Interviewer: How does a small binder cover greasy side chains on a helical surface without stranding the charges among them? That is the problem posed by our target, a co-chaperone DjlA N-terminal domain-containing protein from Bacillota.

The target: MFLSQLSEKEKNAFISLSVHVSNSNGIFAEEEKVMIQEYCKEMGIPFFDANNAISMDEVVDVFKASELQIKKIVLLETLGLVYSDGEFDSGEKSFINDYAKKIGLTDADVEKTTVAIKEYLDALKKVTEVIA

The starting 90-residue minibinder: SFEIQMLEKLFEKRKEAISKGEKDAEEFIKALAKSLKILKEILKIMGLDDEDFFEDIFDAYVRFTAKKFGVDPETVRKILRKLVEKLLSR

The two are predicted to dock like this:
Amino acid sequence: MFLSQLSEKEKNAFISLSVHVSNSNGIFAEEEKVMIQEYCKEMGIPFFDANNAISMDEVVDVFKASELQIKKIVLLETLGLVYSDGEFDSGEKSFINDYAKKIGLTDADVEKTTVAIKEYLDALKKVTEVIA
Amino acid sequence: SFEIQMLEKLFEKRKEAISKGEKDAEEFIKALAKSLKILKEILKIMGLDDEDFFEDIFDAYVRFTAKKFGVDPETVRKILRKLVEKLLSR
């Protein structure tokens, strides 16, 4: 969907970013592993081994050169990954803020995207309430 | 996309509820239309409000709903489009 707009190079860098952010506090949750596998399936990337992730320096080089719209898509999807398990983690937030700064996004961009994701997830929870 | 994965989680919950009795797919589609309206507003705030992006999300919701309920995707599309347009016109 959004991720289909990434180039092949950007798709691989996004998966590597997802692995690094999920590992940023030393705890790689099983839900995050499942979500990353689903990202790979969506993007047509074959079986991904976390040990094959490219370095964060390489990830930054890719997305620093990307169009602003791609930077925002990747930020949205990365924050969605982190918040999807319902845990707020200051280590993951710090990691994402540092990454965003390195690629030319601001702390305000991260905060706006975080608010947006929380609002969307709340709307989806209301969908669940209609079903119940 | 986390948006798709969250939608999948919602459908798994609905699948369990349906096993207790049949529920109208139209009520589920009404709820999805509300979430799409909110998503559209969020995309505007983020500067990602491109018609192609919204239509990609919309199409994914149509295909997912049709697959999960075994309903003709064009029927889902017509209902969802009508509801979303009504909500966006408010």

Designer: Every structure and effect here is a model's prediction, untested by experiment. Each variant mutates the baseline, the best binder so far.

Interviewer: What about aspartate in place of Ser1 and threonine in place of Ile42?

Designer: The starting binder has no reliable placement, so their contacts are unknown. The pair is expected to hurt, though the variant's placement is also uncertain, leaving no explanation.

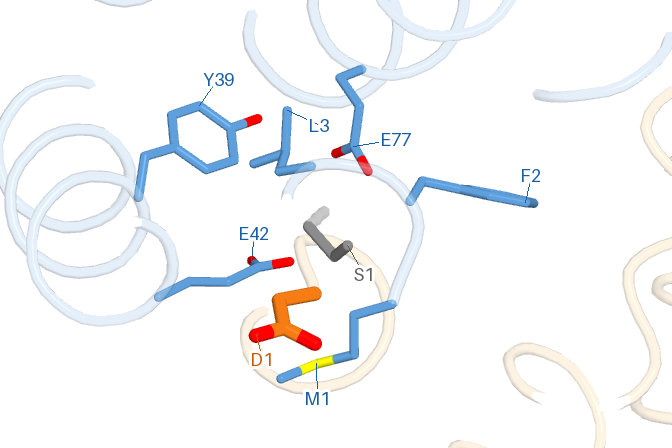
Aspartate in place of Ser1 near target Tyr39, Glu42 and Glu77, with the old side chain gray, the new orange and the target blue. Each close-up shows one of several predicted models, with close polar atoms joined by dashes; only those that persist from model to model count as bonds in the text.

Interviewer: Histidine in place of Phe2, and glutamine in place of Tyr61?

Designer: Neither original has known partners. Binding is predicted to be impaired, again without a trustworthy structure.

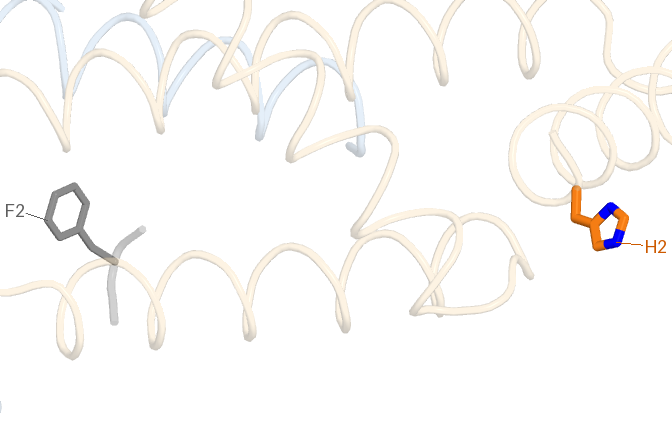
Histidine in place of Phe2, with the old binder laid onto the new pose and no target residue close enough to draw.

Interviewer: Isoleucine in place of Leu10, and tryptophan in place of Tyr61?

Designer: Their original contacts are likewise unknown. This is expected to hurt, and the binder remains unplaced.

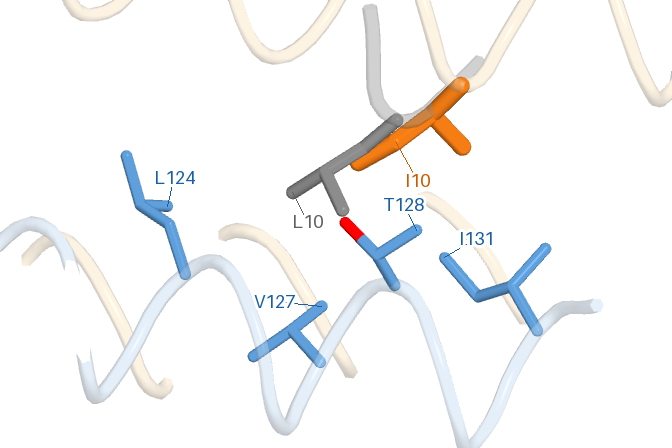
Isoleucine in place of Leu10, near target Leu124, Val127, Thr128 and Ile131.

Interviewer: Alanine in place of Ser35, and valine in place of Ile45?

Designer: Both sit in the unplaced binder's second helix. The variant is predicted to improve binding and becomes the baseline. A credible complex appears, with Ala35 against target Ala123 and Val45 making no consistent contact. Alanine may suit that nonpolar spot and steady the helix, but either mutation could be responsible.

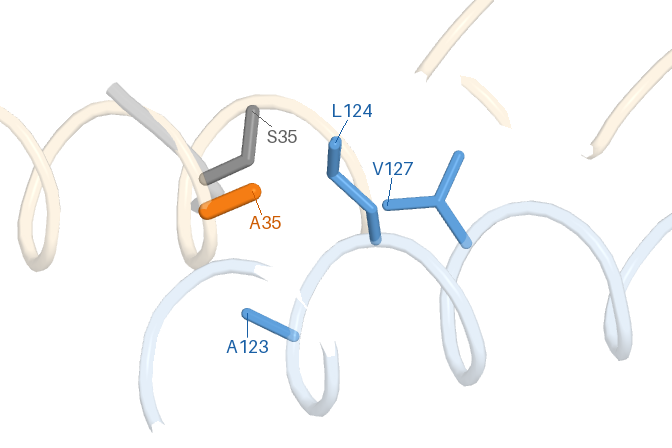
Alanine in place of Ser35, near target Ala123, Leu124 and Val127.

Interviewer: Asparagine in place of Ala35, and glutamate in place of Leu48?

Designer: Ala35 touches target Ala123, while Leu48, in a loop, rests on target Gln69, Lys72 and Ile73. The change is expected to hurt. The placement becomes unreliable again, perhaps because polar groups are costly to bury at these spots.

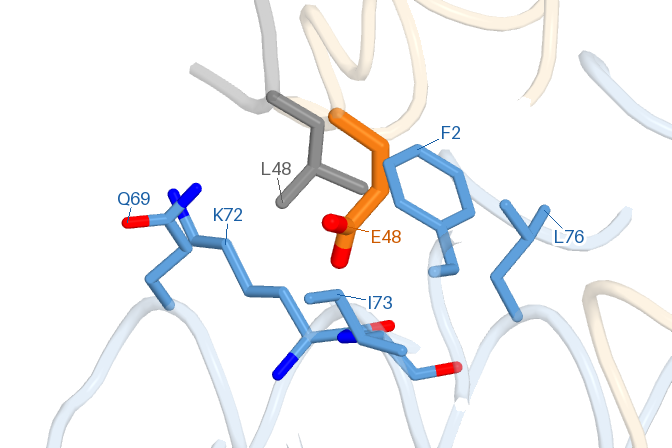
Glutamate in place of Leu48, laid onto the earlier pose near target Gln69, Lys72 and Ile73.

Interviewer: Valine in place of Asp50, and tyrosine in place of Phe53?

Designer: In the third helix, Asp50 grazes target Gln69 and Phe53 meets target Phe2. Predicted binding is about unchanged, so the baseline stays. Val50 has no lasting partner. Tyr53 adds target Ile73 and a hydrogen bond to target Gln5, but binder Leu48 loses Ile73, possibly cancelling the gain.

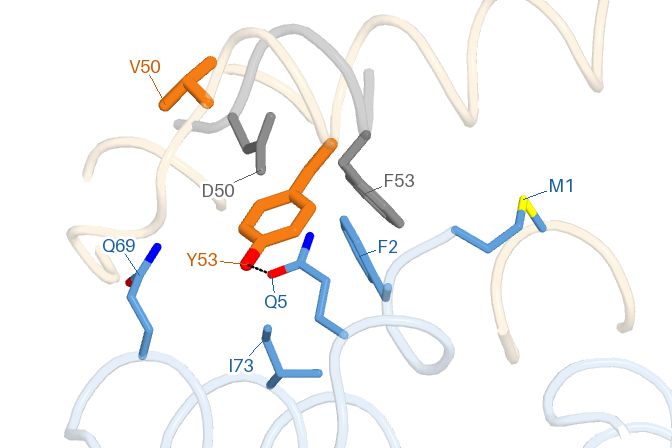
Tyrosine in place of Phe53 and valine in place of Asp50, near target Phe2, Gln5, Gln69 and Ile73.

Interviewer: Arginine in place of Glu27, and valine in place of Ile42?

Designer: These second-helix residues touch target Val130 and Ala116, respectively. The pair is expected to help and is carried forward. Both contacts persist, and Arg27 hydrogen-bonds to Val130's backbone. The binder's first helix also gains packing against target Tyr120 and Leu124 while losing contacts elsewhere, so the benefit may come from reseating.

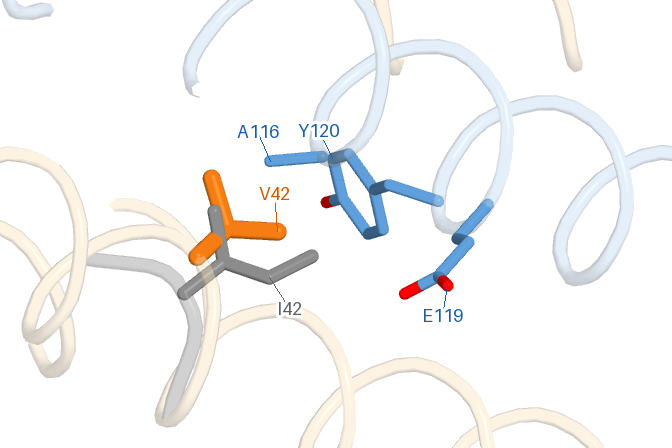
Valine in place of Ile42, near target Ala116, Glu119 and Tyr120.

Interviewer: Methionine in place of Gln5, and isoleucine in place of Asp56?

Designer: Binder Gln5 lies against target Glu38, and Asp56 against target Met1. Together they are predicted to impair binding. Met5 adds target Met35 and Tyr39, and Ile56 keeps Met1, but binder Phe2 loses target Tyr120 and Leu121, which may matter more.

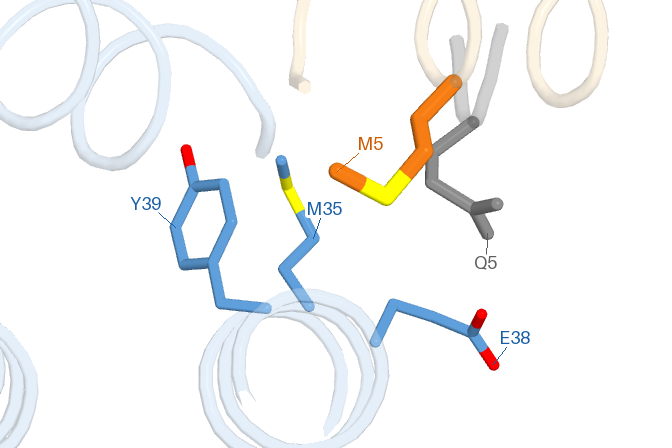
Methionine in place of Gln5, near target Met35, Glu38 and Tyr39.

Interviewer: Histidine in place of both Phe2 and Met46?

Designer: Binder Phe2 nestles among target Leu76, Glu77, Gly80, Tyr120 and Leu121. Met46 touches target Lys72, Leu76 and Thr113, its backbone hydrogen-bonding to Lys72. This is expected to hurt badly. His2 makes no stable contact, and His46 keeps only Thr113, now with a hydrogen bond. Polar rings probably cannot replace that hydrophobic packing.

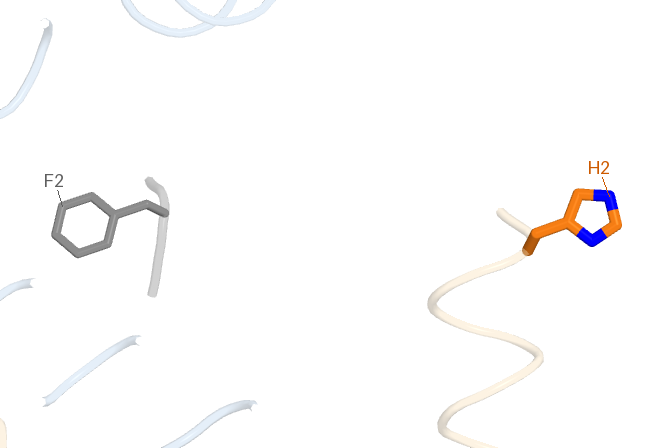
Histidine in place of Phe2, with the old binder laid onto the new pose and no target residue within drawing range.

Interviewer: Methionine in place of Gln5, now with leucine in place of Phe53?

Designer: Binder Gln5 touches target Glu38, and Phe53 touches target Phe2, Gln5, Gln69 and Ile73. Little change is predicted, and neither is kept. Met5 again adds target Met35 and Tyr39, while Leu53 retains only target Phe2, so gains and losses may balance.

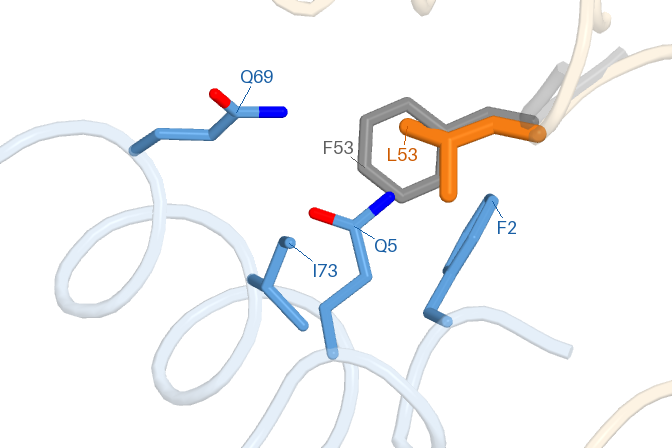
Leucine in place of Phe53, near target Phe2, Gln5, Gln69 and Ile73.

Interviewer: Alanine in place of Leu10, and lysine in place of Glu41?

Designer: Leu10 meets target Thr128, and Glu41 has no regular partner. The variant is predicted to improve binding, making it the baseline. Ala10 touches target Thr128 and Ile131, and Lys41 forms a salt bridge with target Glu119. Plausibly the charge reversal suits that acid, or the smaller side chain lets the first helix settle.

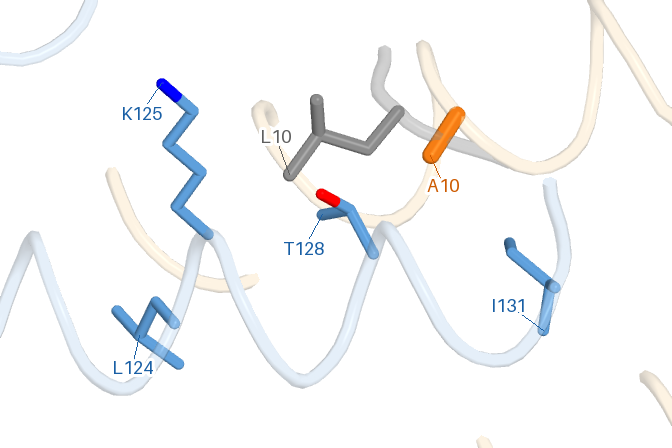
Alanine in place of Leu10, near target Leu124, Thr128 and Ile131.

Interviewer: Isoleucine in place of Phe2, and methionine in place of Lys9?

Designer: Binder Phe2 contacts target Glu77, Gly80, Ile117, Tyr120 and Leu121, while Lys9 pairs with target Glu31. The expected effect is neutral, so the baseline stands. Ile2 touches target Met35, Gly80 and Leu121, and Met9 loses the salt bridge. Hydrophobicity at position 2 may matter more than a ring.

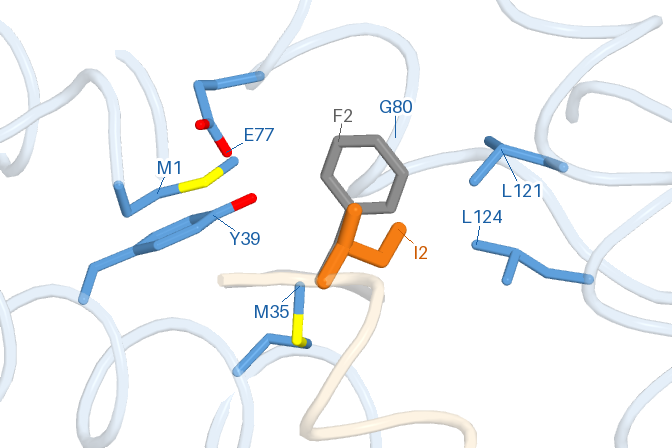
Isoleucine in place of Phe2, near target Met35, Gly80 and Leu121.

Interviewer: Isoleucine in place of Leu32, and leucine in place of Val42?

Designer: Leu32 leans on target Val127, and Val42 on target Ala116. Predicted binding holds level, and neither is adopted. Ile32 keeps its partner, while Leu42 adds target Leu76, Ile117 and Tyr120. The contacts do not explain why that brings nothing.

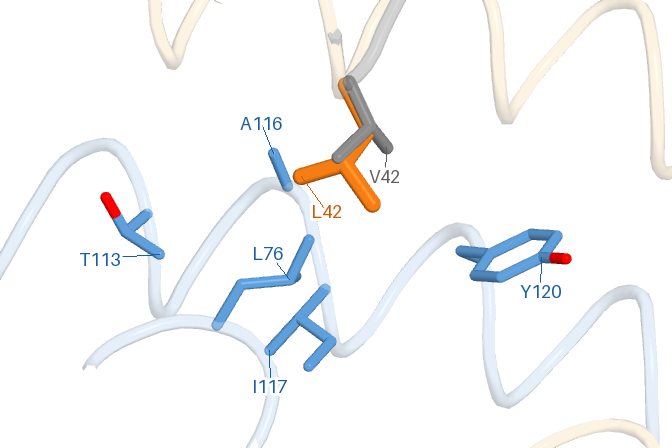
Leucine in place of Val42, near target Leu76, Ala116, Ile117 and Tyr120.

Interviewer: Phenylalanine in place of Leu7, and proline in place of Asp56?

Designer: Leu7 touches target Val127, and Asp56 brushes target Phe2. No real difference is expected, so the baseline remains. Phe7 spreads onto target Leu124 and Thr128, while Pro56 skims target Met1. Proline's strain on a helix might offset the added packing.

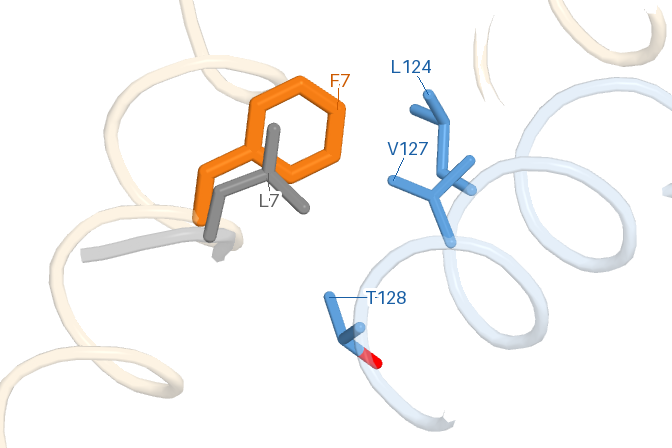
Phenylalanine in place of Leu7, near target Leu124, Val127 and Thr128.

Interviewer: Arginine in place of Glu8, with leucine in place of Phe53?

Designer: Glu8 has no consistent contact, and Phe53 touches target Gln5, Gln69 and Ile73. This is expected to help, and both join the baseline. Arg8 forms a salt bridge with target Glu31 and lies along Val34 and Glu38, while Leu53 meets target Phe2 and Ile73. Matching the acidic patch is the likelier reason, since Leu53 brought no gain alongside Met5, but neither mutation is isolated.

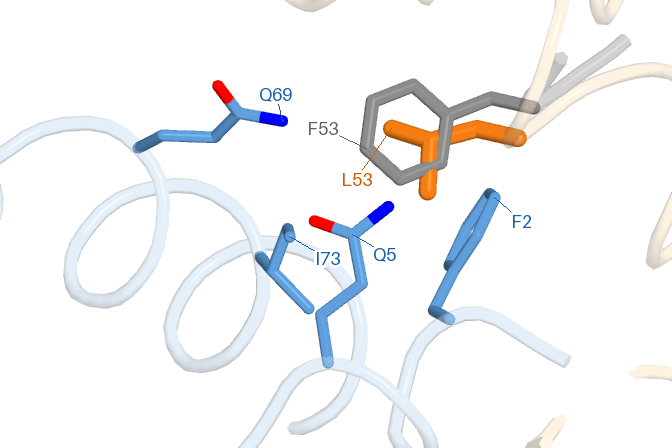
Leucine in place of Phe53, near target Phe2, Gln5, Gln69 and Ile73.

Interviewer: Leucine in place of Asp24, and glycine in place of Leu39?

Designer: Asp24 has no steady partner, and Leu39 sits against target Tyr120. Binding is predicted to be severely impaired. No dependable placement survives, perhaps because glycine removes packing and loosens the second helix.

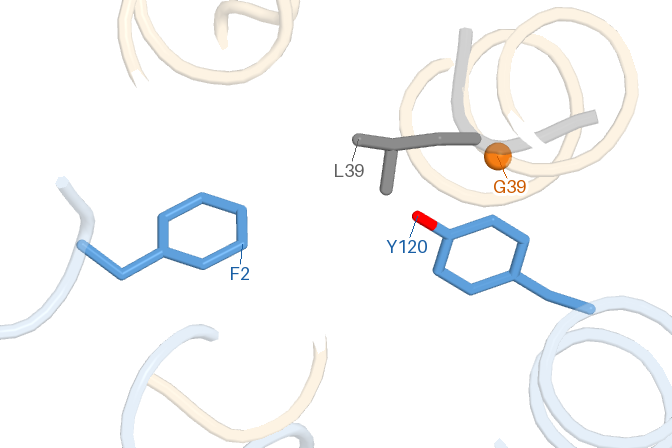
Glycine in place of Leu39, near target Phe2 and Tyr120.

Interviewer: Alanine in place of Ile38, and lysine in place of Asp52?

Designer: Ile38 covers target Glu119 and Tyr120, while Asp52 makes no lasting contact. The pair is expected to hurt. Ala38 keeps only Tyr120, Lys52 finds no partner, and binder Phe2 loses target Leu81 and a backbone hydrogen bond to target Glu77. Alanine may be too small here.

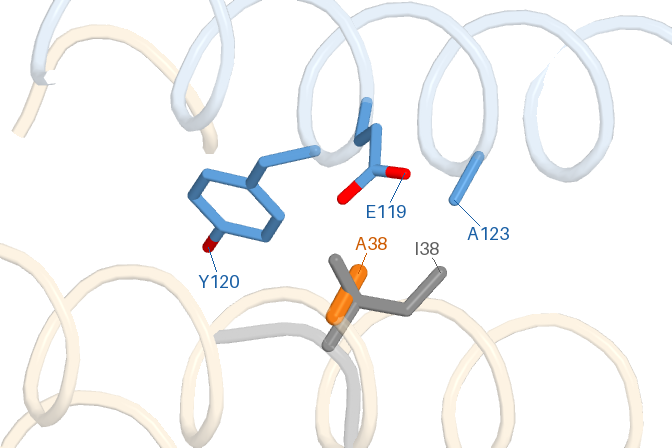
Alanine in place of Ile38, near target Glu119, Tyr120 and Ala123.

Interviewer: Asparagine in place of Arg14, with leucine in place of Asp24?

Designer: From a loop, Arg14 touches target Ile131 and Ala132 and hydrogen-bonds to their backbone, while Asp24 is unpartnered. The variant is predicted to impair binding. Asn14 keeps the packing without those bonds, probably being too short. Leu24 reaches target Val130 and Ile131, but binder Arg8 loses its salt bridge.

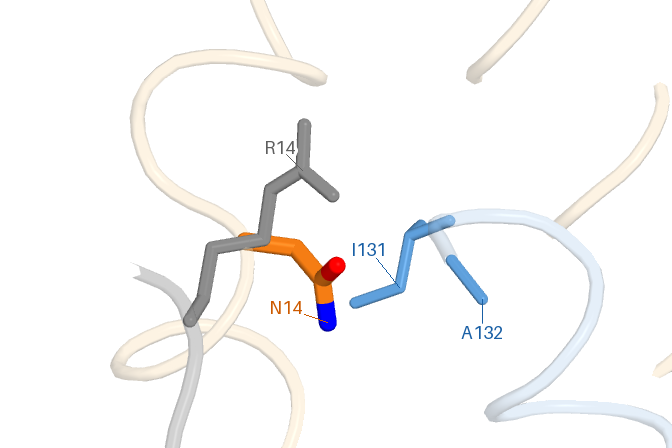
Asparagine in place of Arg14, near target Ile131 and Ala132.

Interviewer: Which design comes out best?

Designer: The one carrying Arg8, Ala10, Arg27, Ala35, Lys41, Val42, Val45 and Leu53. It is predicted to bind far better than the start, with a confidently modelled interface.

Its sequence: SFEIQMLRKAFEKRKEAISKGEKDAERFIKALAKALKILKKVLKVMGLDDEDLFEDIFDAYVRFTAKKFGVDPETVRKILRKLVEKLLSR

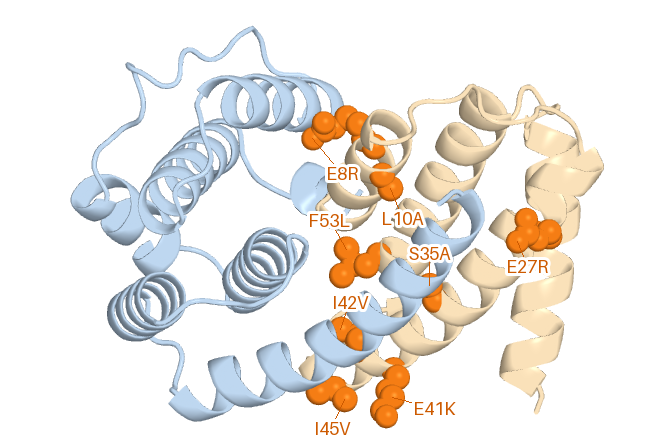
The whole final complex, with the target pale blue, the binder pale orange and side chains that differ from the start as orange spheres.

Interviewer: So what does this target want?

Designer: The predictions favor a hydrophobic binder residue at position 2, by target Gly80 and Leu121, with Ile38 and Leu39 against target Tyr120, and Met46 and Leu48 against the helix bearing target Lys72. They favor small residues at binder positions 10 and 35, and aliphatic ones at 42 and 53. Around that core, they favor positive charges at 8 and 41, facing target Glu31 and Glu119, and arginines at 14 and 27, near the target's C-terminal backbone.

They argue against making those hydrophobic positions polar, shrinking 38 or 39, or adding bulk merely for more contact. Because the mutations come in pairs, each single preference remains an inference.